User: What surface does this nanobody cover on its target, the UPF0284 protein YN1551_0030 from Saccharolobus islandicus?

Target: MIKEYYGAETFILNKDFAYILVIGTTDVSLIPGLTIAGATPELTHFTPAADAEYVLLGKCKSINTIPVSPTGIPTPALLTRASLSFINPLKIVVNAGSRILPKIPYIDLQGEPGKDIRKQALSMEKVNNIMENSIKLGEELSNEYELIMIGESIPAGTTTAMATLLALGYDAMDKVSSASPDNPKELKRKVVEEALRNLPTDSLQRLAKVSDPVLLGVAGTSLGFKGKILLAGGTQMTAAAAIINEFDKNKLKDITIGTTKWIVEDKFADMLSLAKQVGVKVLASMLDLSISAYEGIRAYEKGYVKEGVGAGGSAIMALVRGVSNNTLVRKIDELYSELVGSNNLHI

Starting nanobody: QVQLVETGGGLVQPGGSLRLSCTASGFTFSDYAMNWVRQAPGKGLEWLSGISYSGGSTSYADSVKGRFTISRDNAKNTLYLQMNSLQPDDTAVYFCARESPYWSDTYFDYWGQGTQVTVSS

Backbone model:
Amino acid sequence: MIKEYYGAETFILNKDFAYILVIGTTDVSLIPGLTIAGATPELTHFTPAADAEYVLLGKCKSINTIPVSPTGIPTPALLTRASLSFINPLKIVVNAGSRILPKIPYIDLQGEPGKDIRKQALSMEKVNNIMENSIKLGEELSNEYELIMIGESIPAGTTTAMATLLALGYDAMDKVSSASPDNPKELKRKVVEEALRNLPTDSLQRLAKVSDPVLLGVAGTSLGFKGKILLAGGTQMTAAAAIINEFDKNKLKDITIGTTKWIVEDKFADMLSLAKQVGVKVLASMLDLSISAYEGIRAYEKGYVKEGVGAGGSAIMALVRGVSNNTLVRKIDELYSELVGSNNLHI
Amino acid sequence: QVQLVETGGGLVQPGGSLRLSCTASGFTFSDYAMNWVRQAPGKGLEWLSGISYSGGSTSYADSVKGRFTISRDNAKNTLYLQMNSLQPDDTAVYFCARESPYWSDTYFDYWGQGTQVTVSS
């Protein structure tokens, strides 16, 4: 049920761990043609707060319901909550720079929402705040844990991840999907190419220009933590690993990316190539959702959503503890049935 | 090379009906949820209706619920919108849109060119 790449091992994952969910927003999500689905761009800013609330509480406070597509495909936070229900780890929400703050306790990194990367994503002051405070968080977690899992929620985070990888010298162009109605790959490429003009030579200044608060928060927490780290995500976590490697060449030996099969099998993104370039190990959950009673859940098998909020990593953590695929799917369906009842979805 | 082509627009009197079609090519149509979106003169985009990849689930905006019916024929790679009880406020360009697999970044990744619907006496 777990596939291993580049020397990744599962036996270290049976330890007690904390789950760290880093949230934020970026104005890249507001660029015309990148988000135009029936909801206003402002509602996109609610997704990180809603995901965090759902993972912790099993309900949202910032919006009336969890994020769901018009056709009933839910946020990956539903998968994360289902998996973590069998483990019940300490869950910590970390605000790296979200426009909408979750209505639950969180650690504040004193960052800011990411601005448009074509100009300047973050001020150096806020970059320094995020890095210093997240490193300190990682150091404090080292006192109580030998293992942490770190997830993310940030809309448009694949665009900023691509820009970050390119700014650090990795071959990342065209390894993510595009979203423009007229020429979707052309819009994303154009945004990233413009962002990469006139890069400073200093690595931290490059990150201030083109990154996002969540990538920095994930990287800084990892840099401060003295144990083993499961970076729970997809392409965005290869960018986080690249930042970590930039500031500590020996850190990646303690880091594994935990993702979903839908990420490693994605023909329009090449996460394994990026992981190989960065030198980071990968585990993929082979969780089979085809047996779900709900079309909205089975849509993941068609490549919808793929990853987010630690869905792959949390499934890996449950699977290594002996939770079966059937048990995970039953829990997912239970949570989804609550969503269908609340949202009046016609399934 | 993904293509979506809408047809079936035109001029219709208030209370009339039209059926829009959207023919898809360049991708496996039956793997994607599909949507209809419109843009009235001088206004923004308005989501109207969505249908799951199998056709088993549908949803509608309140403004069209009960009057419009979304459907699909996966064997013909075609999406439909049956529009009944049309009113002047339904005058718009109507777009077929493919739902993005990365919904958290973008809801719709490919669009047709649109077809004009004009409701006028």

Model: The modelled site is mostly loops, bordered by helices, and mixes hydrophobic patches with polar and charged groups. The starting nanobody has no reliably predicted position on it. All structures and binding effects here are computed, and none has been checked by experiment. Numbering runs sequentially along each chain, without an antibody scheme.

User: What does S100→T/P101→G/T106→Y in CDR3 do to binding?

Model: Predicted binding is about unchanged. The mutant does take a defined pose: T100 rests on target S180, G101 grazes target A179 and S180, and Y106 lies against target I36 and P70. The starting design remains the incumbent, the best so far.

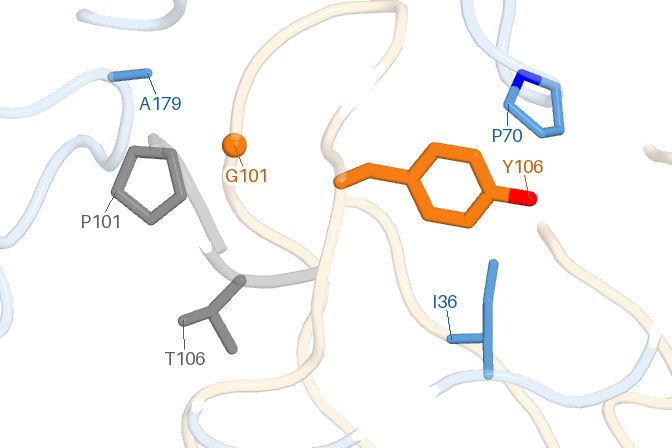
T106→Y and P101→G near target I36, P70 and A179, with old side chains gray, new ones orange and target residues blue. In every panel, a dashed line is a polar contact in that particular model; the description keeps to bonds found in a majority of the models.

User: Where does Y53→R in CDR2 stand relative to the incumbent?

Model: Behind it in predicted binding, so it is dropped. An aromatic ring gives way to a flexible, positive side chain, but neither version docks reliably, so contacts cannot explain the loss.

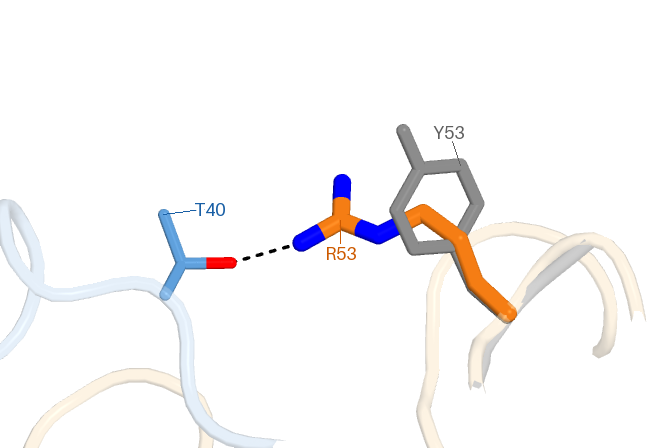
Y53→R with target T40.

User: Does P101→G alone compromise binding?

Model: No, it is a predicted improvement and becomes the incumbent. The binder now has a defined pose, although G101 only brushes target A179 and S180. Replacing rigid proline with glycine may let CDR3 settle. The first mutant's other two changes apparently offset this benefit.

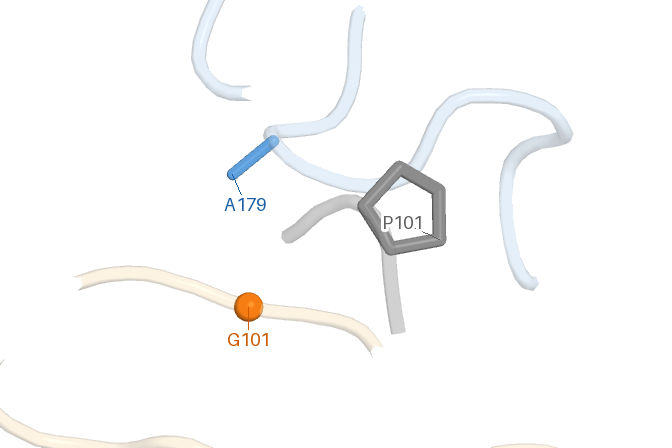
P101→G with target A179.

User: Assess whether G101→Y/Y102→W damages binding.

Model: It does; predicted binding suffers greatly, and no reliable pose remains. The incumbent's Y102 sits against target T47, P76 and V305 and hydrogen-bonds to D51 and T75. Two enlarged neighbours may crowd the loop, though neither can be blamed alone.

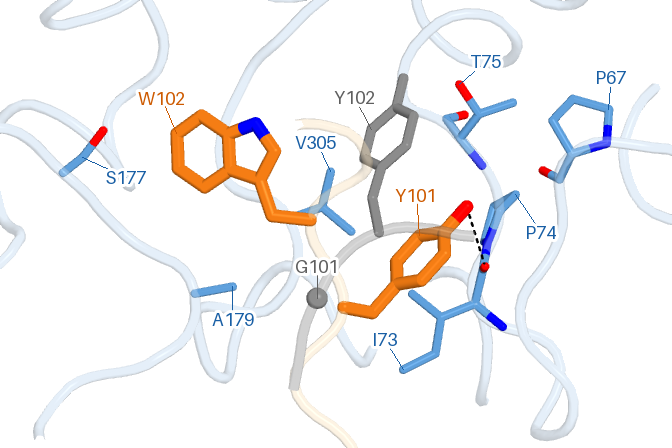
G101→Y/Y102→W amid target P67, T75, A179 and V305.

User: In the model, does Y102→W/W103→R tighten or loosen the complex?

Model: It loosens the modelled complex. W102 trades tyrosine's hydrogen bonds for contact with target P67, V68 and S69. R103 makes a salt bridge to target D51 but gives up tryptophan's contacts with A50, I63 and V68. Binder S100 and S104 also lose hydrogen bonds, and the new charge pair seemingly cannot compensate.

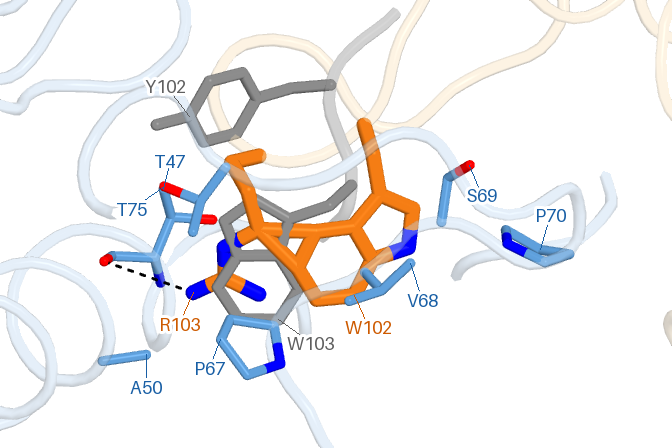
Y102→W/W103→R near target T47, A50, P67, V68 and S69.

User: Is S59→Y/S100→G predicted to improve on the incumbent?

Model: Yes, and both changes carry forward. In CDR2, Y59 leans on target T71, replacing serine's hydrogen bond to the P70 backbone. G100 bonds to target S180 through its backbone, and binder S57 takes over from S54 in bonding to target E295. Either change could account for the gain.

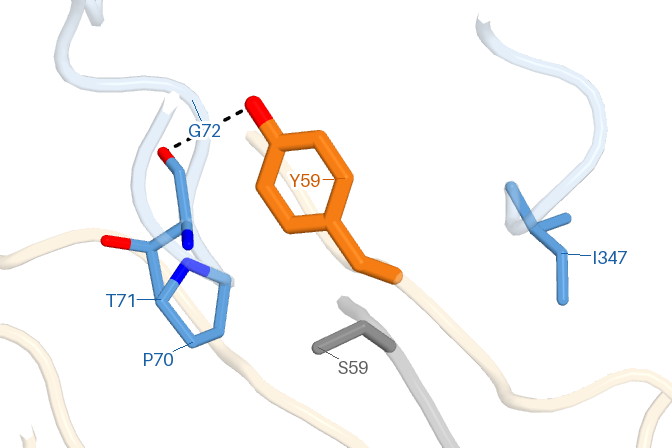
S59→Y beside target P70, T71, G72 and I347.

User: What consequence does Y59→S/G100→S/T106→K have?

Model: Predicted binding becomes much weaker. Restoring both serines removes the ring on target T71 and binder S57's bonds to target E295. K106 reaches target T40, where threonine had no steady partner. The reversals probably explain part of the loss, and lysine may add to it.

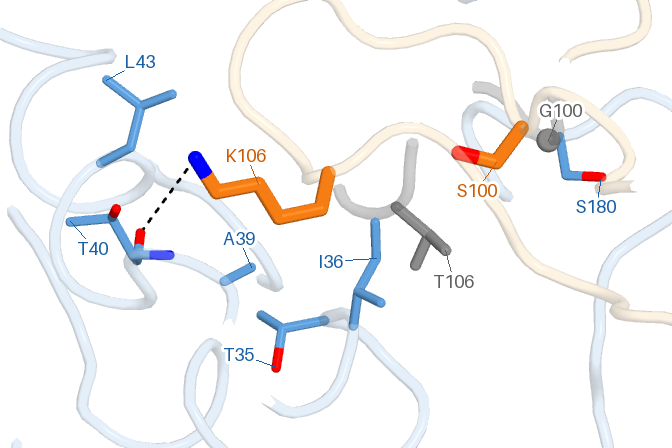
T106→K and G100→S with target I36, T40 and S180.

User: Where does T106→I/Y107→L stand against the incumbent?

Model: About level in the prediction, so it is not kept. Previously unengaged, position 106 meets target L34, P184 and L187, while position 107 moves from target P70 to I36. The pose shifts and hydrogen bonds from binder S57 and Y102 disappear, perhaps cancelling the hydrophobic gain.

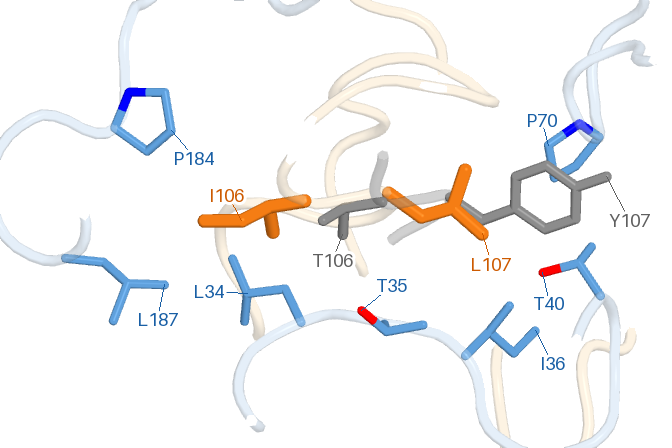
T106→I/Y107→L among target L34, I36, P70, P184 and L187.

User: Does Y102→W/S104→D compromise binding?

Model: No, it roughly matches the incumbent in the model, without replacing it. W102 loses tyrosine's hydrogen bond to target T75 but touches L43, P67 and V68. Position 104 moves from target T47 to T158, and binder D105 gains a salt bridge to target K188. Binder W103 leaves target A50 and I63, which may even the balance.

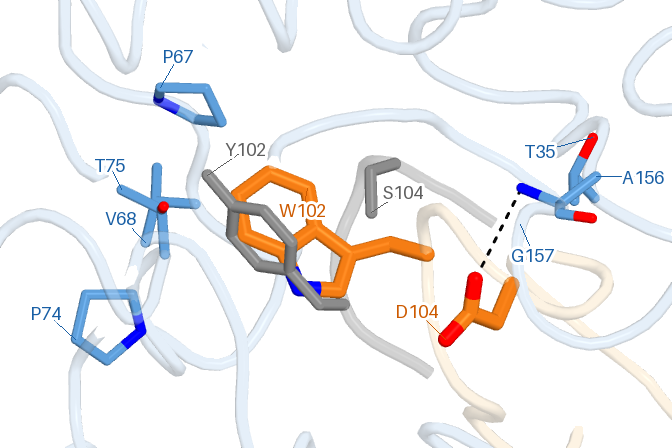
Y102→W/S104→D near target P67, V68, T75 and A156.

User: Assess whether Y59→S/G100→P/T106→S damages binding.

Model: It does; predicted binding suffers severely, and the binder can no longer be placed reliably. Proline restricts the backbone and lacks an amide hydrogen, so it may disrupt G100's bonding to target S180. The ring on target T71 goes too, leaving the cause uncertain.

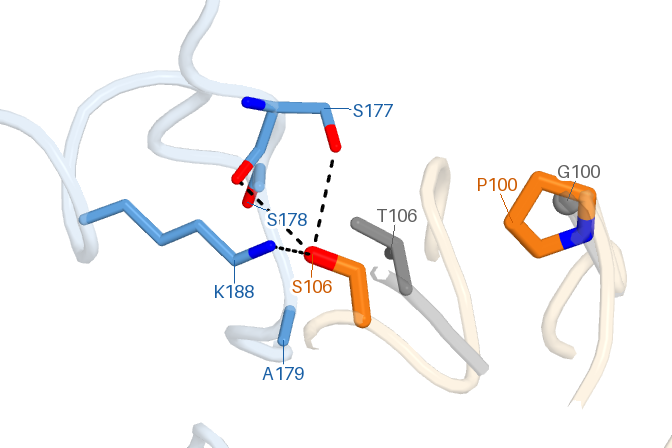
T106→S and G100→P with target S177, S178, A179 and K188.

User: Does Y102→W/W103→R/S104→D tighten or loosen the modelled complex?

Model: It tightens it slightly in the model, and this mutant becomes the incumbent. W102 lies along target P67, S69 and P74 to P76. Position 103 leaves the target's A50 and I63 patch for a salt bridge with E152, position 104 exchanges target T47 for T158, and both bond backbone to backbone with target A156. Without W103→R, the other two changes only draw level, so arginine appears useful in this setting, despite the earlier loss with Y102→W/W103→R.

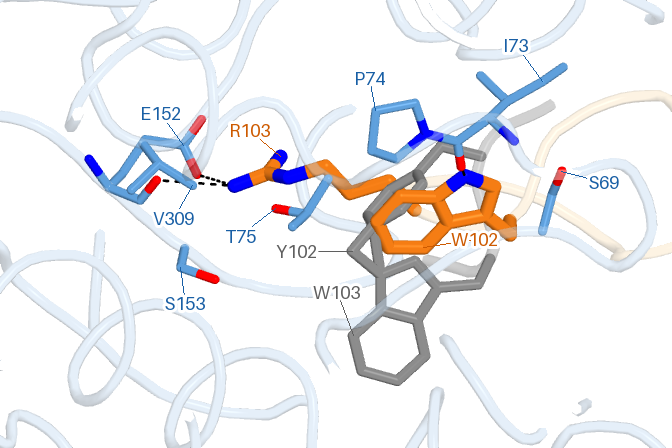
W103→R and Y102→W near target S69, I73, P74, T75 and E152.

User: Is G101→Y/D105→T predicted to be an improvement?

Model: No, a large step backward. Y101 touches much more than glycine does, including target S69, I73 and V305, but the pose shifts and T105 loses aspartate's hydrogen bond to target S178. Both mutants containing Y101 fare badly, suggesting that bulk is unwelcome there, though neither isolates it.

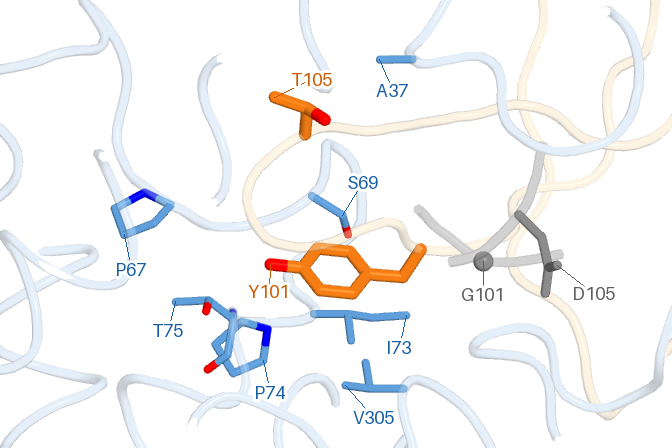
G101→Y/D105→T amid target A37, S69, I73, T75 and V305.

User: What consequence does T106→G have?

Model: Essentially none for predicted binding, so threonine stays. Its contacts with target G33 and T35 give way to a glancing touch on L34, while binder framework residue L45 gains contacts with target A37 and G38. This side chain seems dispensable.

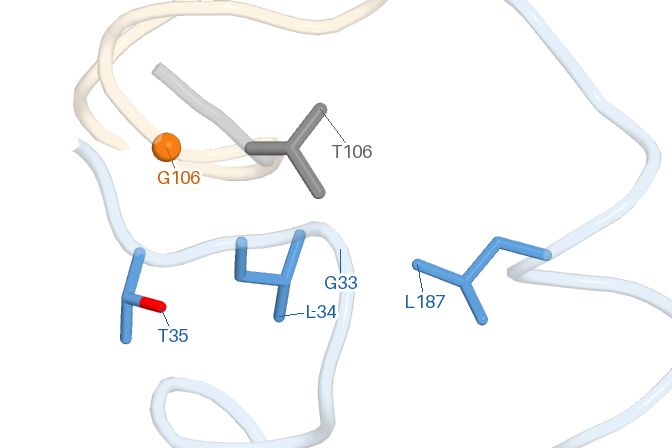
T106→G beside target G33, L34, T35 and L187.

User: Where does Y32→I in CDR1 stand relative to the incumbent?

Model: Ahead in predicted binding, and it is kept. Isoleucine retains contact with target P181, a suitable nonpolar partner, but loses tyrosine's hydrogen bonds to D182. Binder L45 gains a backbone bond with target A37, while binder W102 loses its bond to target I73. These contacts do not clearly explain the gain.

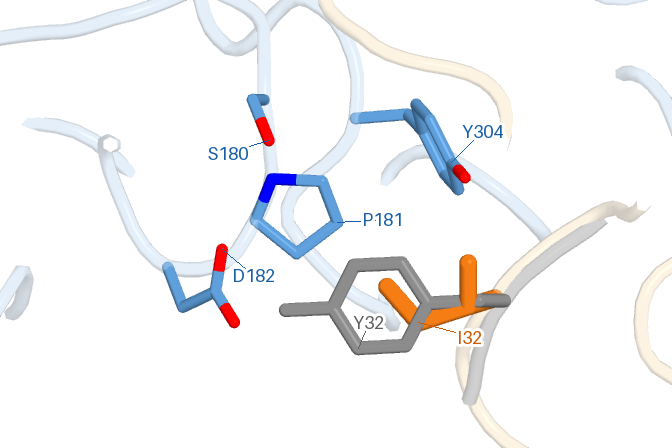
Y32→I beside target S180, P181, D182 and Y304.

User: Which design is best overall?

Model: The one carrying Y32→I/S59→Y/S100→G/P101→G/Y102→W/W103→R/S104→D. It is predicted to bind far better than the start, with a confidently modelled interface.

Final nanobody: QVQLVETGGGLVQPGGSLRLSCTASGFTFSDIAMNWVRQAPGKGLEWLSGISYSGGSTYYADSVKGRFTISRDNAKNTLYLQMNSLQPDDTAVYFCAREGGWRDDTYFDYWGQGTQVTVSS

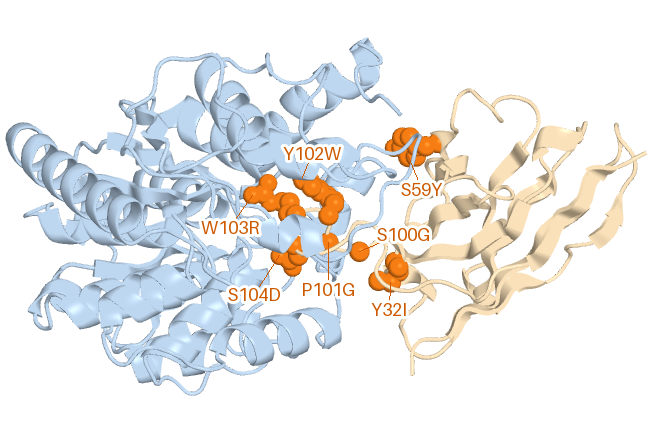
The final complex, with the target pale blue, the binder pale orange and side chains that differ from the start as orange spheres.

User: What does this target want from a binder?

Model: The predictions favor glycines at binder positions 100 and 101, followed by an aromatic, a positive and a negative side chain. In the final model, W102 covers target P67 to S69 and T75, R103 now pairs with target D51, and D104 pairs with target K188. Both charged residues also bond to the target's A156 backbone.

Around that core, the models favor isoleucine at 32 against target P181 and tyrosine at 59 against target T71. CDR2 serines hydrogen-bond to target E295, and framework L45 and W47 cover the target loop around A37. Only P101→G and Y32→I show gains as lone changes; the rest come in combinations.

The predictions argue against proline at 101, arginine at 53 and, less certainly, proline at 100, tyrosine at 101 or lysine at 106. Mutants adding hydrophobic contact at 106 only draw level, so preserving the fit of CDR3 appears more valuable than simply touching more surface.